# A nanobody against the flagellar assembly factor FliW

FliW is a bacterial flagellar assembly factor, here from Campylobacterota. The site in question combines an acidic stretch, a hydrophobic patch, a short helical segment and the C-terminal end of the chain.

The target sequence is: MQYQVKSTILGFESVECVELNEIDELFSTLRSCDGSVSFTLVNPYALREYSFNLPIAVRVLLDINEDSKVMVYNIAVIQDPLDESCINFLAPLIFNQDNATMAQAVLDVKNHPGLGLAEPIKKFKA

The starting nanobody is: QVQLQESGGGLVQAGDSLRLSCTTSGSTSGIYLMGWFRQAPGEEREFGASIVSREFIDYADSVKGRFTISRDNAKNTVYLQMNSLKAEDTAVYYCAAGRYGLGLRLESVKYWGQGTQVTVSS

Computed backbone of the complex, before any changes:
Amino acid sequence: MQYQVKSTILGFESVECVELNEIDELFSTLRSCDGSVSFTLVNPYALREYSFNLPIAVRVLLDINEDSKVMVYNIAVIQDPLDESCINFLAPLIFNQDNATMAQAVLDVKNHPGLGLAEPIKKFKA
Amino acid sequence: QVQLQESGGGLVQAGDSLRLSCTTSGSTSGIYLMGWFRQAPGEEREFGASIVSREFIDYADSVKGRFTISRDNAKNTVYLQMNSLKAEDTAVYYCAAGRYGLGLRLESVKYWGQGTQVTVSS
């Protein structure tokens, strides 16, 4: 499914359209609509307790209300072996399925002390 | 509010194969980690296998190379393919579910199935 980018993904400001494809319970791919940029995404809810205060600006940009179908993913930097891959839990990607819009939210570290910028997947082997 | 239903157990000969199925029903939101435990007569329930995704599967040493866990999310079903069965694999096999993480431990299991008997005669 394709989404319009409503606020820039950090470091990729020219990307205005993305396509989200689910791989499995944990991984998805996100590609720019022209195919020039690709991201690997992780479903945080399969790894940990995950909650955050969605910035009001993002809620307005995406027109999110209580009835909206919202998805949340985090960008992973893939490593070999795969469980060394690192996840940025402080910059979730927010998708509104109802209007096909998405944005990256940048979370305040002081209000989210349990979330890290580069947490390895292997941390969640309990 | 989550129900796990196993099927596929039975009586087989050593060297045979069986496939167990576990279907999940009810309110499955937030249940990502699935697996199988087994309990032989007179023994404690022991870990067999777990899966969150194809990339993160875990097996007990005793079943590595012979058992394969897989998952079909469209059918809400987890499978355990058991090949090269041995008499020591005789046990009740329990489907198990946990909320999240990459490994399923006995202490972290939130939901259990009722179990299915597997008997391997030599």

Numbering runs sequentially along each chain and follows no antibody scheme. None of these binders has been made or assayed, so all structures and binding effects are predictions.

At the start, the binder's CDR2 lies against the target's Leu26, Phe27, Leu82 and Ile121, beside acidic Asp24 and Glu25. CDR1 touches the target's Tyr45 and Ala46, while CDR3 runs along target residues 46 to 49 and reaches the C-terminus. Each candidate is compared with the parent, the best design up to that point.

## CDR3 and the helical segment

Relative to the parent, changing Tyr100 to Asn and Arg105 to Phe makes the nanobody a far poorer predicted binder. Tyr100 had lain along the target's Ala46 to Glu49, hydrogen-bonding to Glu49, and Arg105 had bonded to the backbone of its Ala126. The candidate has no reliable modelled pose, and either loss could be responsible.

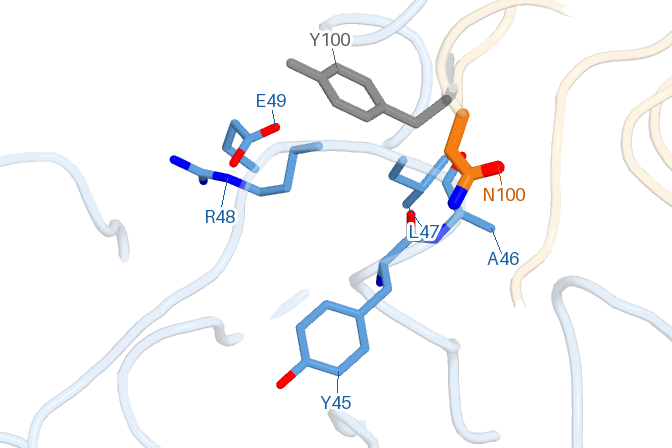
Tyr100 to Asn, laid onto the parent's pose by target residues Tyr45 to Glu49, with the old side chain gray, the new one orange and the target blue. Only one of the repeated predictions is pictured each time, with dashes for its possible hydrogen bonds; the text follows the consensus of the predictions, so the two can differ.

Tyr100 to Ser with Leu102 to Thr is expected to bind much more loosely than the parent. Leu102 had nestled among the target's Leu47, Ile121, Phe124 and Lys125. Two small polar side chains probably cover too little of this surface, and no dependable placement emerges.

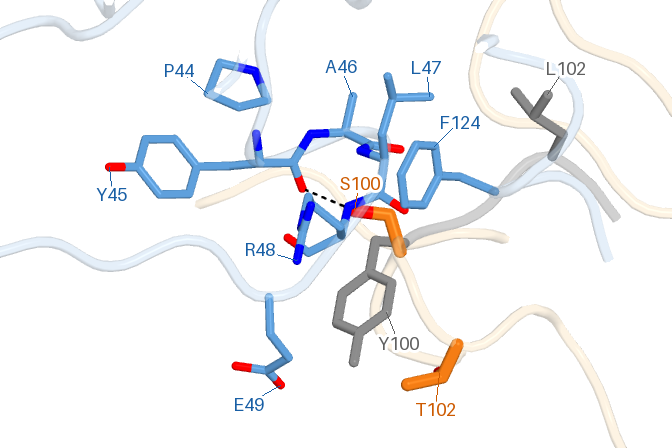
Tyr100 to Ser and Leu102 to Thr, with target residues Pro44 to Glu49 and Phe124.

The Arg99 to Leu candidate is predicted to engage FliW far less strongly than the parent. Arg99 only grazed the target's Tyr45, so direct contacts do not explain why the pose becomes uncertain. Its charge may matter near this acidic site.

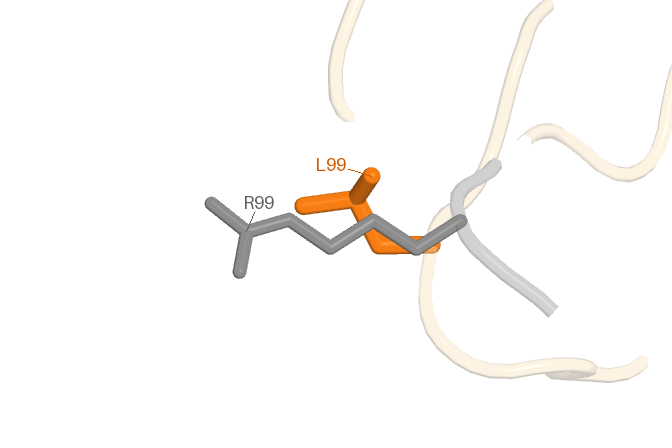
Arg99 to Leu, laid onto the parent's pose, with no target residue close enough to draw.

## CDR1 and its surroundings

Changing Leu33 to Ala gives a much poorer predicted binder than the parent, with no settled pose. Leu33 had no consistent contact with FliW, so the effect is presumably indirect, perhaps a loss of support for the binding loops.

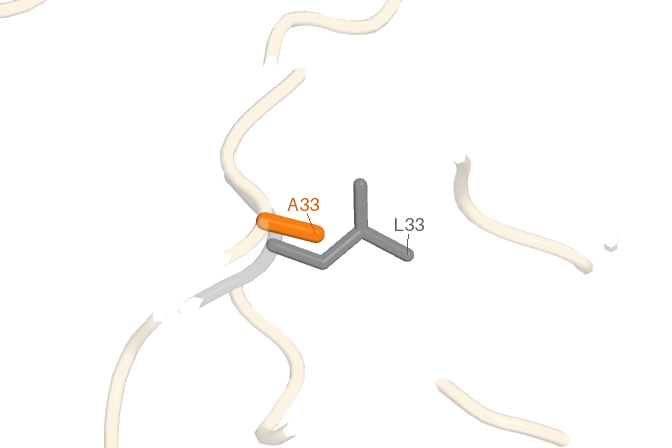
Leu33 to Ala, with no target residue near enough to show.

Thr28 to Ile with Gly30 to Arg is computed to be far looser than the parent. Neither original residue touched the target steadily, and the candidate cannot be placed with confidence. Replacing glycine may restrict the shape of CDR1, but the contacts give no explanation.

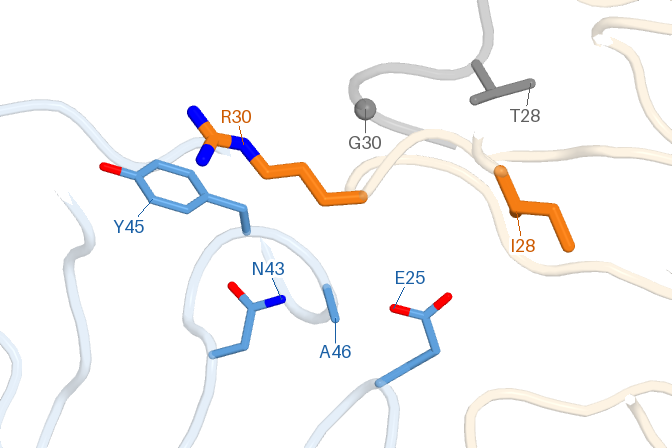
Thr28 to Ile and Gly30 to Arg, laid onto the parent's pose near the target's Glu25, Asn43, Tyr45 and Ala46.

## CDR2 and the hydrophobic patch

With Glu55 to Asp and Tyr100 to Ile, the nanobody is predicted to engage the target much more weakly than the parent. Glu55 had rested on the target's Phe27 and Leu82, close to the like charge of its Asp24. Aspartate keeps that charge with less reach, while isoleucine removes the ring at 100. The pose is too uncertain to separate these effects.

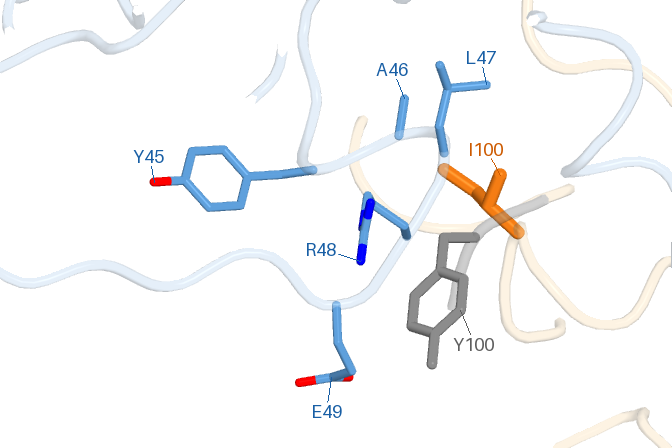
Tyr100 to Ile, laid onto the parent's pose beside target residues Tyr45 to Glu49.

Relative to the parent, Arg54 to His with Glu55 to Ile makes a poorer predicted binder, again without a trustworthy pose. Isoleucine removes the negative charge near the target's Asp24, but histidine largely gives up the positive charge of Arg54, which brushed the same residue. That trade may be unfavorable.

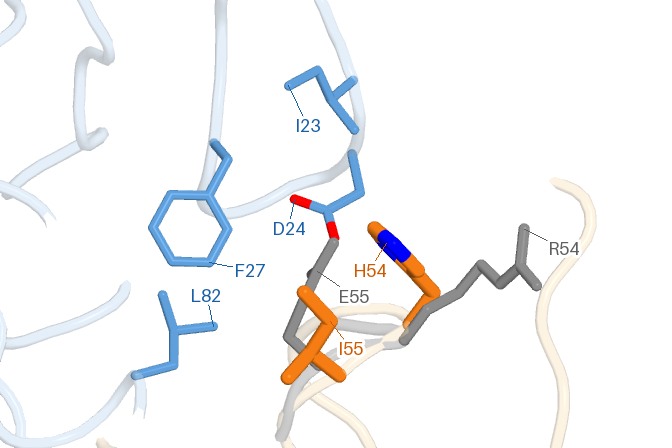
Arg54 to His and Glu55 to Ile, with the target's Ile23, Asp24, Phe27 and Leu82.

Phe56 to Tyr with Gly103 to Val is expected to bind more tightly than the parent. Tyr56 keeps the ring against the target's Leu26, Phe27, Leu82 and Ile121, and turns a simple contact with its Asp83 into a hydrogen bond. Val103 in CDR3 adds contact with the target's Lys125, although the binder's Arg105 no longer rests on Ala126. Either change could supply the gain, and both pass into the new parent.

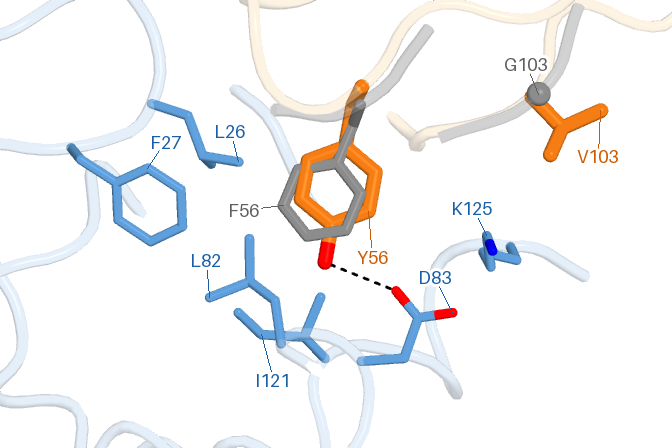
Phe56 to Tyr and Gly103 to Val, with the target's Leu26, Phe27, Leu82, Asp83, Ile121 and Lys125.

The candidate that returns Tyr56 to Phe and changes Leu102 to Glu is predicted to engage FliW far less strongly than this parent. No convincing pose remains. Phenylalanine already fitted at 56 in the starting design, so suspicion falls on glutamate, which would put a charge against the target's nonpolar Leu47 and Phe124.

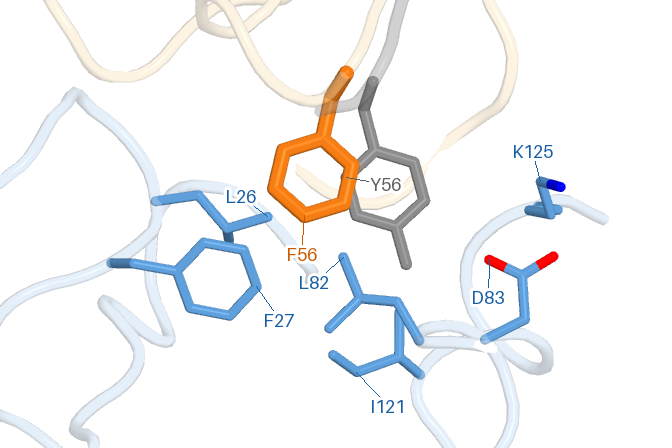
Tyr56 to Phe, laid onto the parent's pose among the target's Leu26, Phe27, Leu82, Asp83, Ile121 and Lys125.

Changing Glu55 to Tyr makes the nanobody a better predicted binder than the parent. The ring keeps contact with the target's Phe27 and Leu82 and removes the like charge beside its Asp24, probably a better match to both. The binder's Ser53 now hydrogen-bonds to Asp24 and touches Leu26, and its Tyr32 reaches the target's Glu25, although framework Arg71 loses its salt bridge to Glu25. Tyr55 is carried forward.

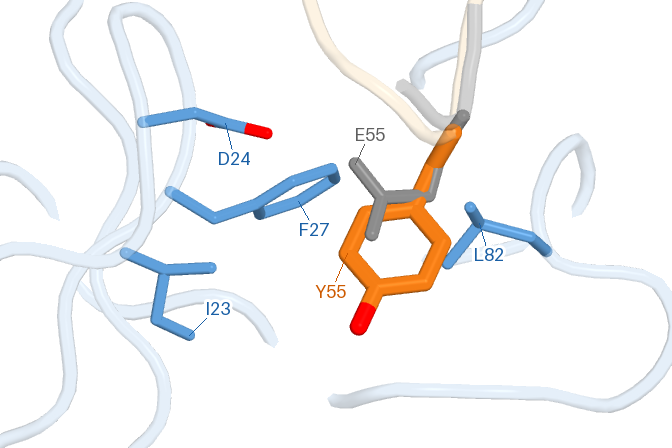
Glu55 to Tyr, with the target's Ile23, Asp24, Phe27 and Leu82.

Tyr55 to Asn with Tyr100 to Phe is computed to be looser than the parent. Phe100 preserves the contacts with the target's Ala46 to Glu49, whereas Asn55 touches its Leu82 but no longer Phe27. The binder's Ser53 and Arg54 lose hydrogen bonds to the target's Asp24, even as the Arg71 salt bridge returns. This pattern suggests that the cost lies mainly in CDR2.

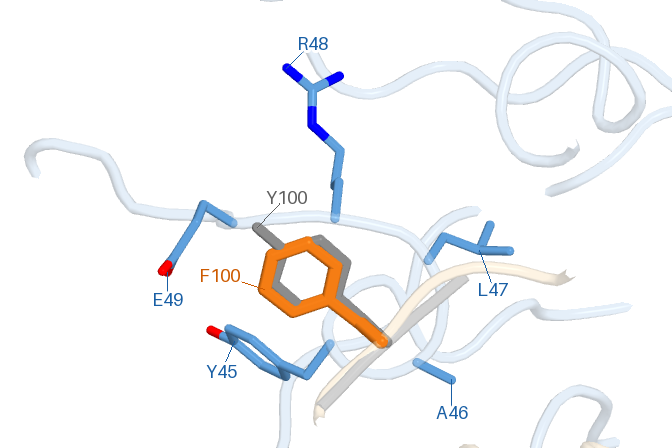
Tyr100 to Phe, beside target residues Tyr45 to Glu49.

## Position 32, between Glu25 and Tyr45 of the target

The candidate with Tyr32 to Leu and Tyr100 to Asn is predicted to engage the target much less strongly than the parent. Leu32 keeps the target's Glu25 and Ala46 but loses its Tyr45. Asn100 hydrogen-bonds to the target's Glu49 and Arg48 backbone, yet covers less of that stretch. The new polar bonds apparently cannot make up for two missing rings.

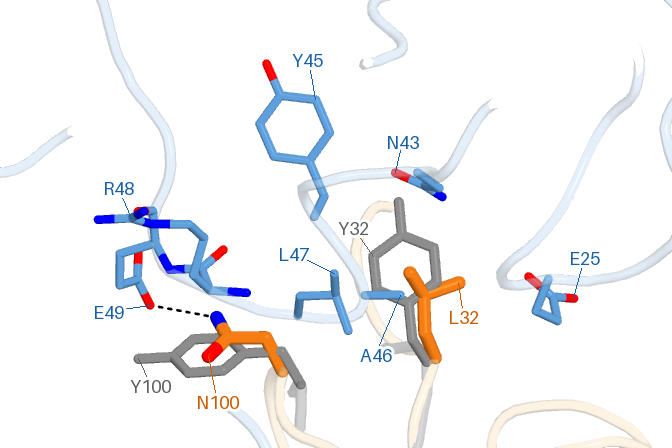
Tyr32 to Leu and Tyr100 to Asn, with the target's Glu25, Asn43 and Tyr45 to Glu49.

Relative to the parent, Tyr32 to Gln with Tyr55 to Phe makes a far poorer predicted binder. Phe55 still lies on the target's Phe27 and Leu82, but Gln32 retains only Ala46, losing Glu25 and Tyr45. Position 32 is the likelier cause, though the missing hydroxyl at 55 may contribute.

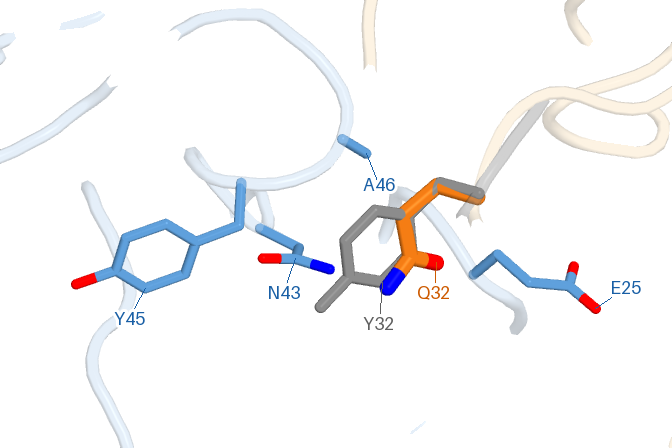
Tyr32 to Gln, with the target's Glu25, Asn43, Tyr45 and Ala46.

Tyr32 to His with Tyr56 to Phe is expected to bind more tightly than the parent. His32 keeps a flat ring against the target's Glu25, Tyr45 and Ala46 and adds a hydrogen bond to Glu25. Phe56 stays in the hydrophobic patch, giving up the bond to the target's Asp83 and contact with Lys125. The binder's Arg71 and Arg99 gain salt bridges to Glu25 and Glu49, respectively. Histidine is a plausible source of the gain, but is not isolated. Both changes enter the parent.

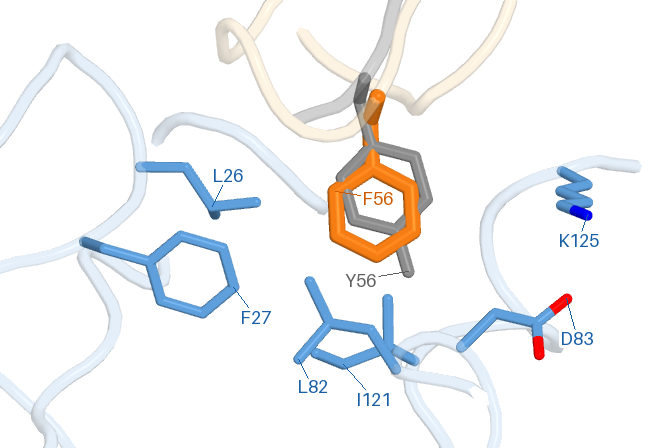
Tyr56 to Phe, with the target's Leu26, Phe27, Leu82, Asp83, Ile121 and Lys125.

## Position 54 and the target's Asp24

The Arg54 to Trp candidate is predicted to engage FliW far less strongly than the parent. The backbone hydrogen bond to the target's Asp24 survives, and the indole even adds contact with that residue. A bulky neutral ring probably suits this acidic edge less well than a flexible positive side chain.

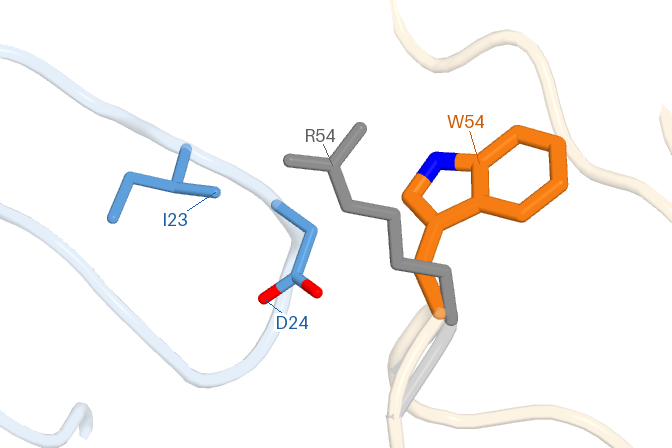
Arg54 to Trp, beside the target's Ile23 and Asp24.

Changing Arg54 to Lys gives a predicted binder about equivalent to the parent. Lysine keeps both the backbone bond to the target's Asp24 and the positive charge. This suggests that charge matters more than the particular group carrying it, although neither residue forms a salt bridge here. The parent retains arginine.

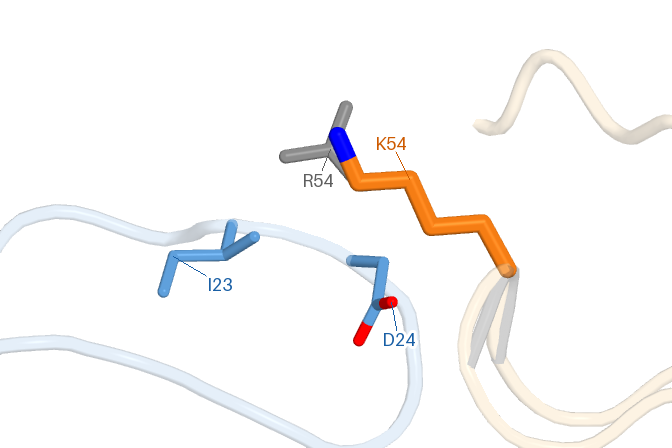
Arg54 to Lys, beside the target's Ile23 and Asp24.

## CDR2 and CDR3 together

Tyr55 to Leu with Tyr100 to Gly is computed to be much looser than the parent, and its placement is unresolved. Leucine is nonpolar but offers no ring to the target's Phe27 and Leu82. Glycine removes the whole side chain that lay along its Ala46 to Glu49 and may also make CDR3 floppier.

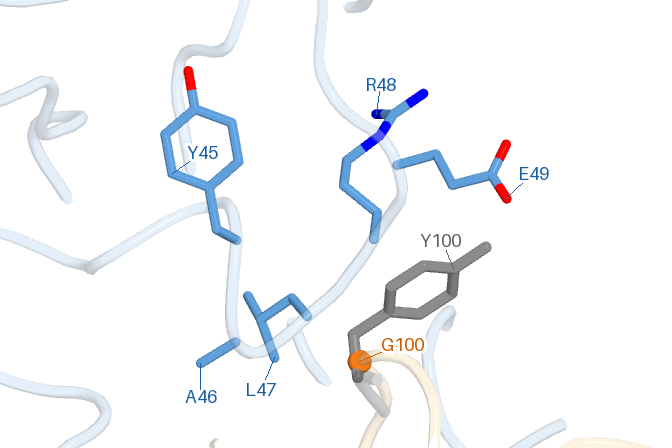
Tyr100 to Gly, with target residues Tyr45 to Glu49.

With Val52 to Gly and Gly101 to Asn, the nanobody is predicted to engage the target far more weakly than the parent, with no clear pose. Val52 had only skimmed the target's Glu25, Leu26 and Ala46. Gly101 had made a backbone-to-backbone hydrogen bond with Ala46, a close approach that a side chain might obstruct.

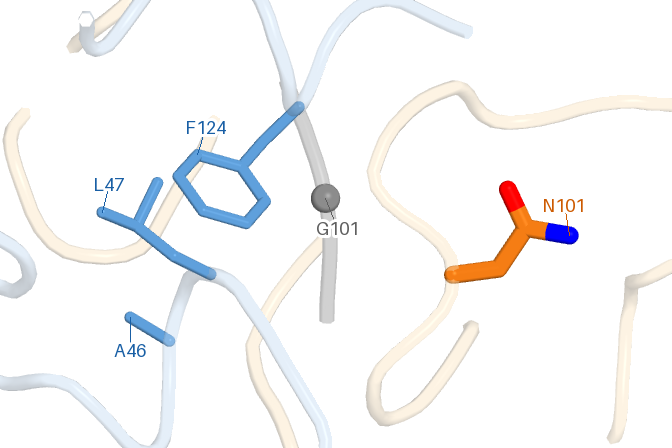
Gly101 to Asn, laid onto the parent's pose near the target's Ala46, Leu47 and Phe124.

## The assembled interface

The best design carries Tyr32 to His, Glu55 to Tyr and Gly103 to Val, with position 56 back at phenylalanine. It is predicted to bind far better than the starting nanobody, through a confidently modelled interface.

Its sequence is: QVQLQESGGGLVQAGDSLRLSCTTSGSTSGIHLMGWFRQAPGEEREFGASIVSRYFIDYADSVKGRFTISRDNAKNTVYLQMNSLKAEDTAVYYCAAGRYGLVLRLESVKYWGQGTQVTVSS

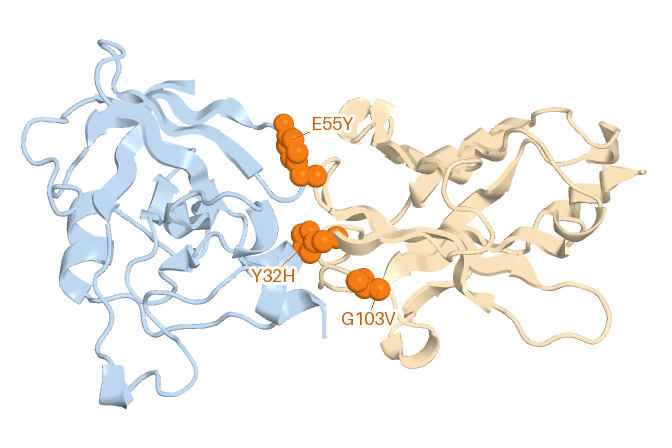
The whole final complex, with the target pale blue, the binder pale orange and side chains that differ from the start as orange spheres.

The predictions favor aromatic rings at binder positions 55 and 56, over the target's Phe27 and Leu82. Tyrosine at 55 is the only gain traced to a single change, while either phenylalanine or tyrosine fits at 56. At 32 they favor a ring spanning the target's Glu25 and Tyr45, with histidine also supplying a hydrogen bond.

In CDR3 they favor Tyr100 along the target's Ala46 to Glu49, followed by Gly101 and nonpolar Leu102, whose backbones bond to the target's Ala46 and Phe124. These preferences rest on paired changes, as does Val103, which has no steady target contact in the best design.

Around the rim, the models favor partners for the target's acids: Ser53 and arginine or lysine at 54 near Asp24, Arg71 and Asn73 at Glu25, and Arg99 at Glu49. They argue against an acid at 55, tryptophan at 54, leucine at 99, and small or polar replacements for the ring at 100 or the leucine at 102. They also caution against trimming Leu33, which appears to matter without steadily touching FliW.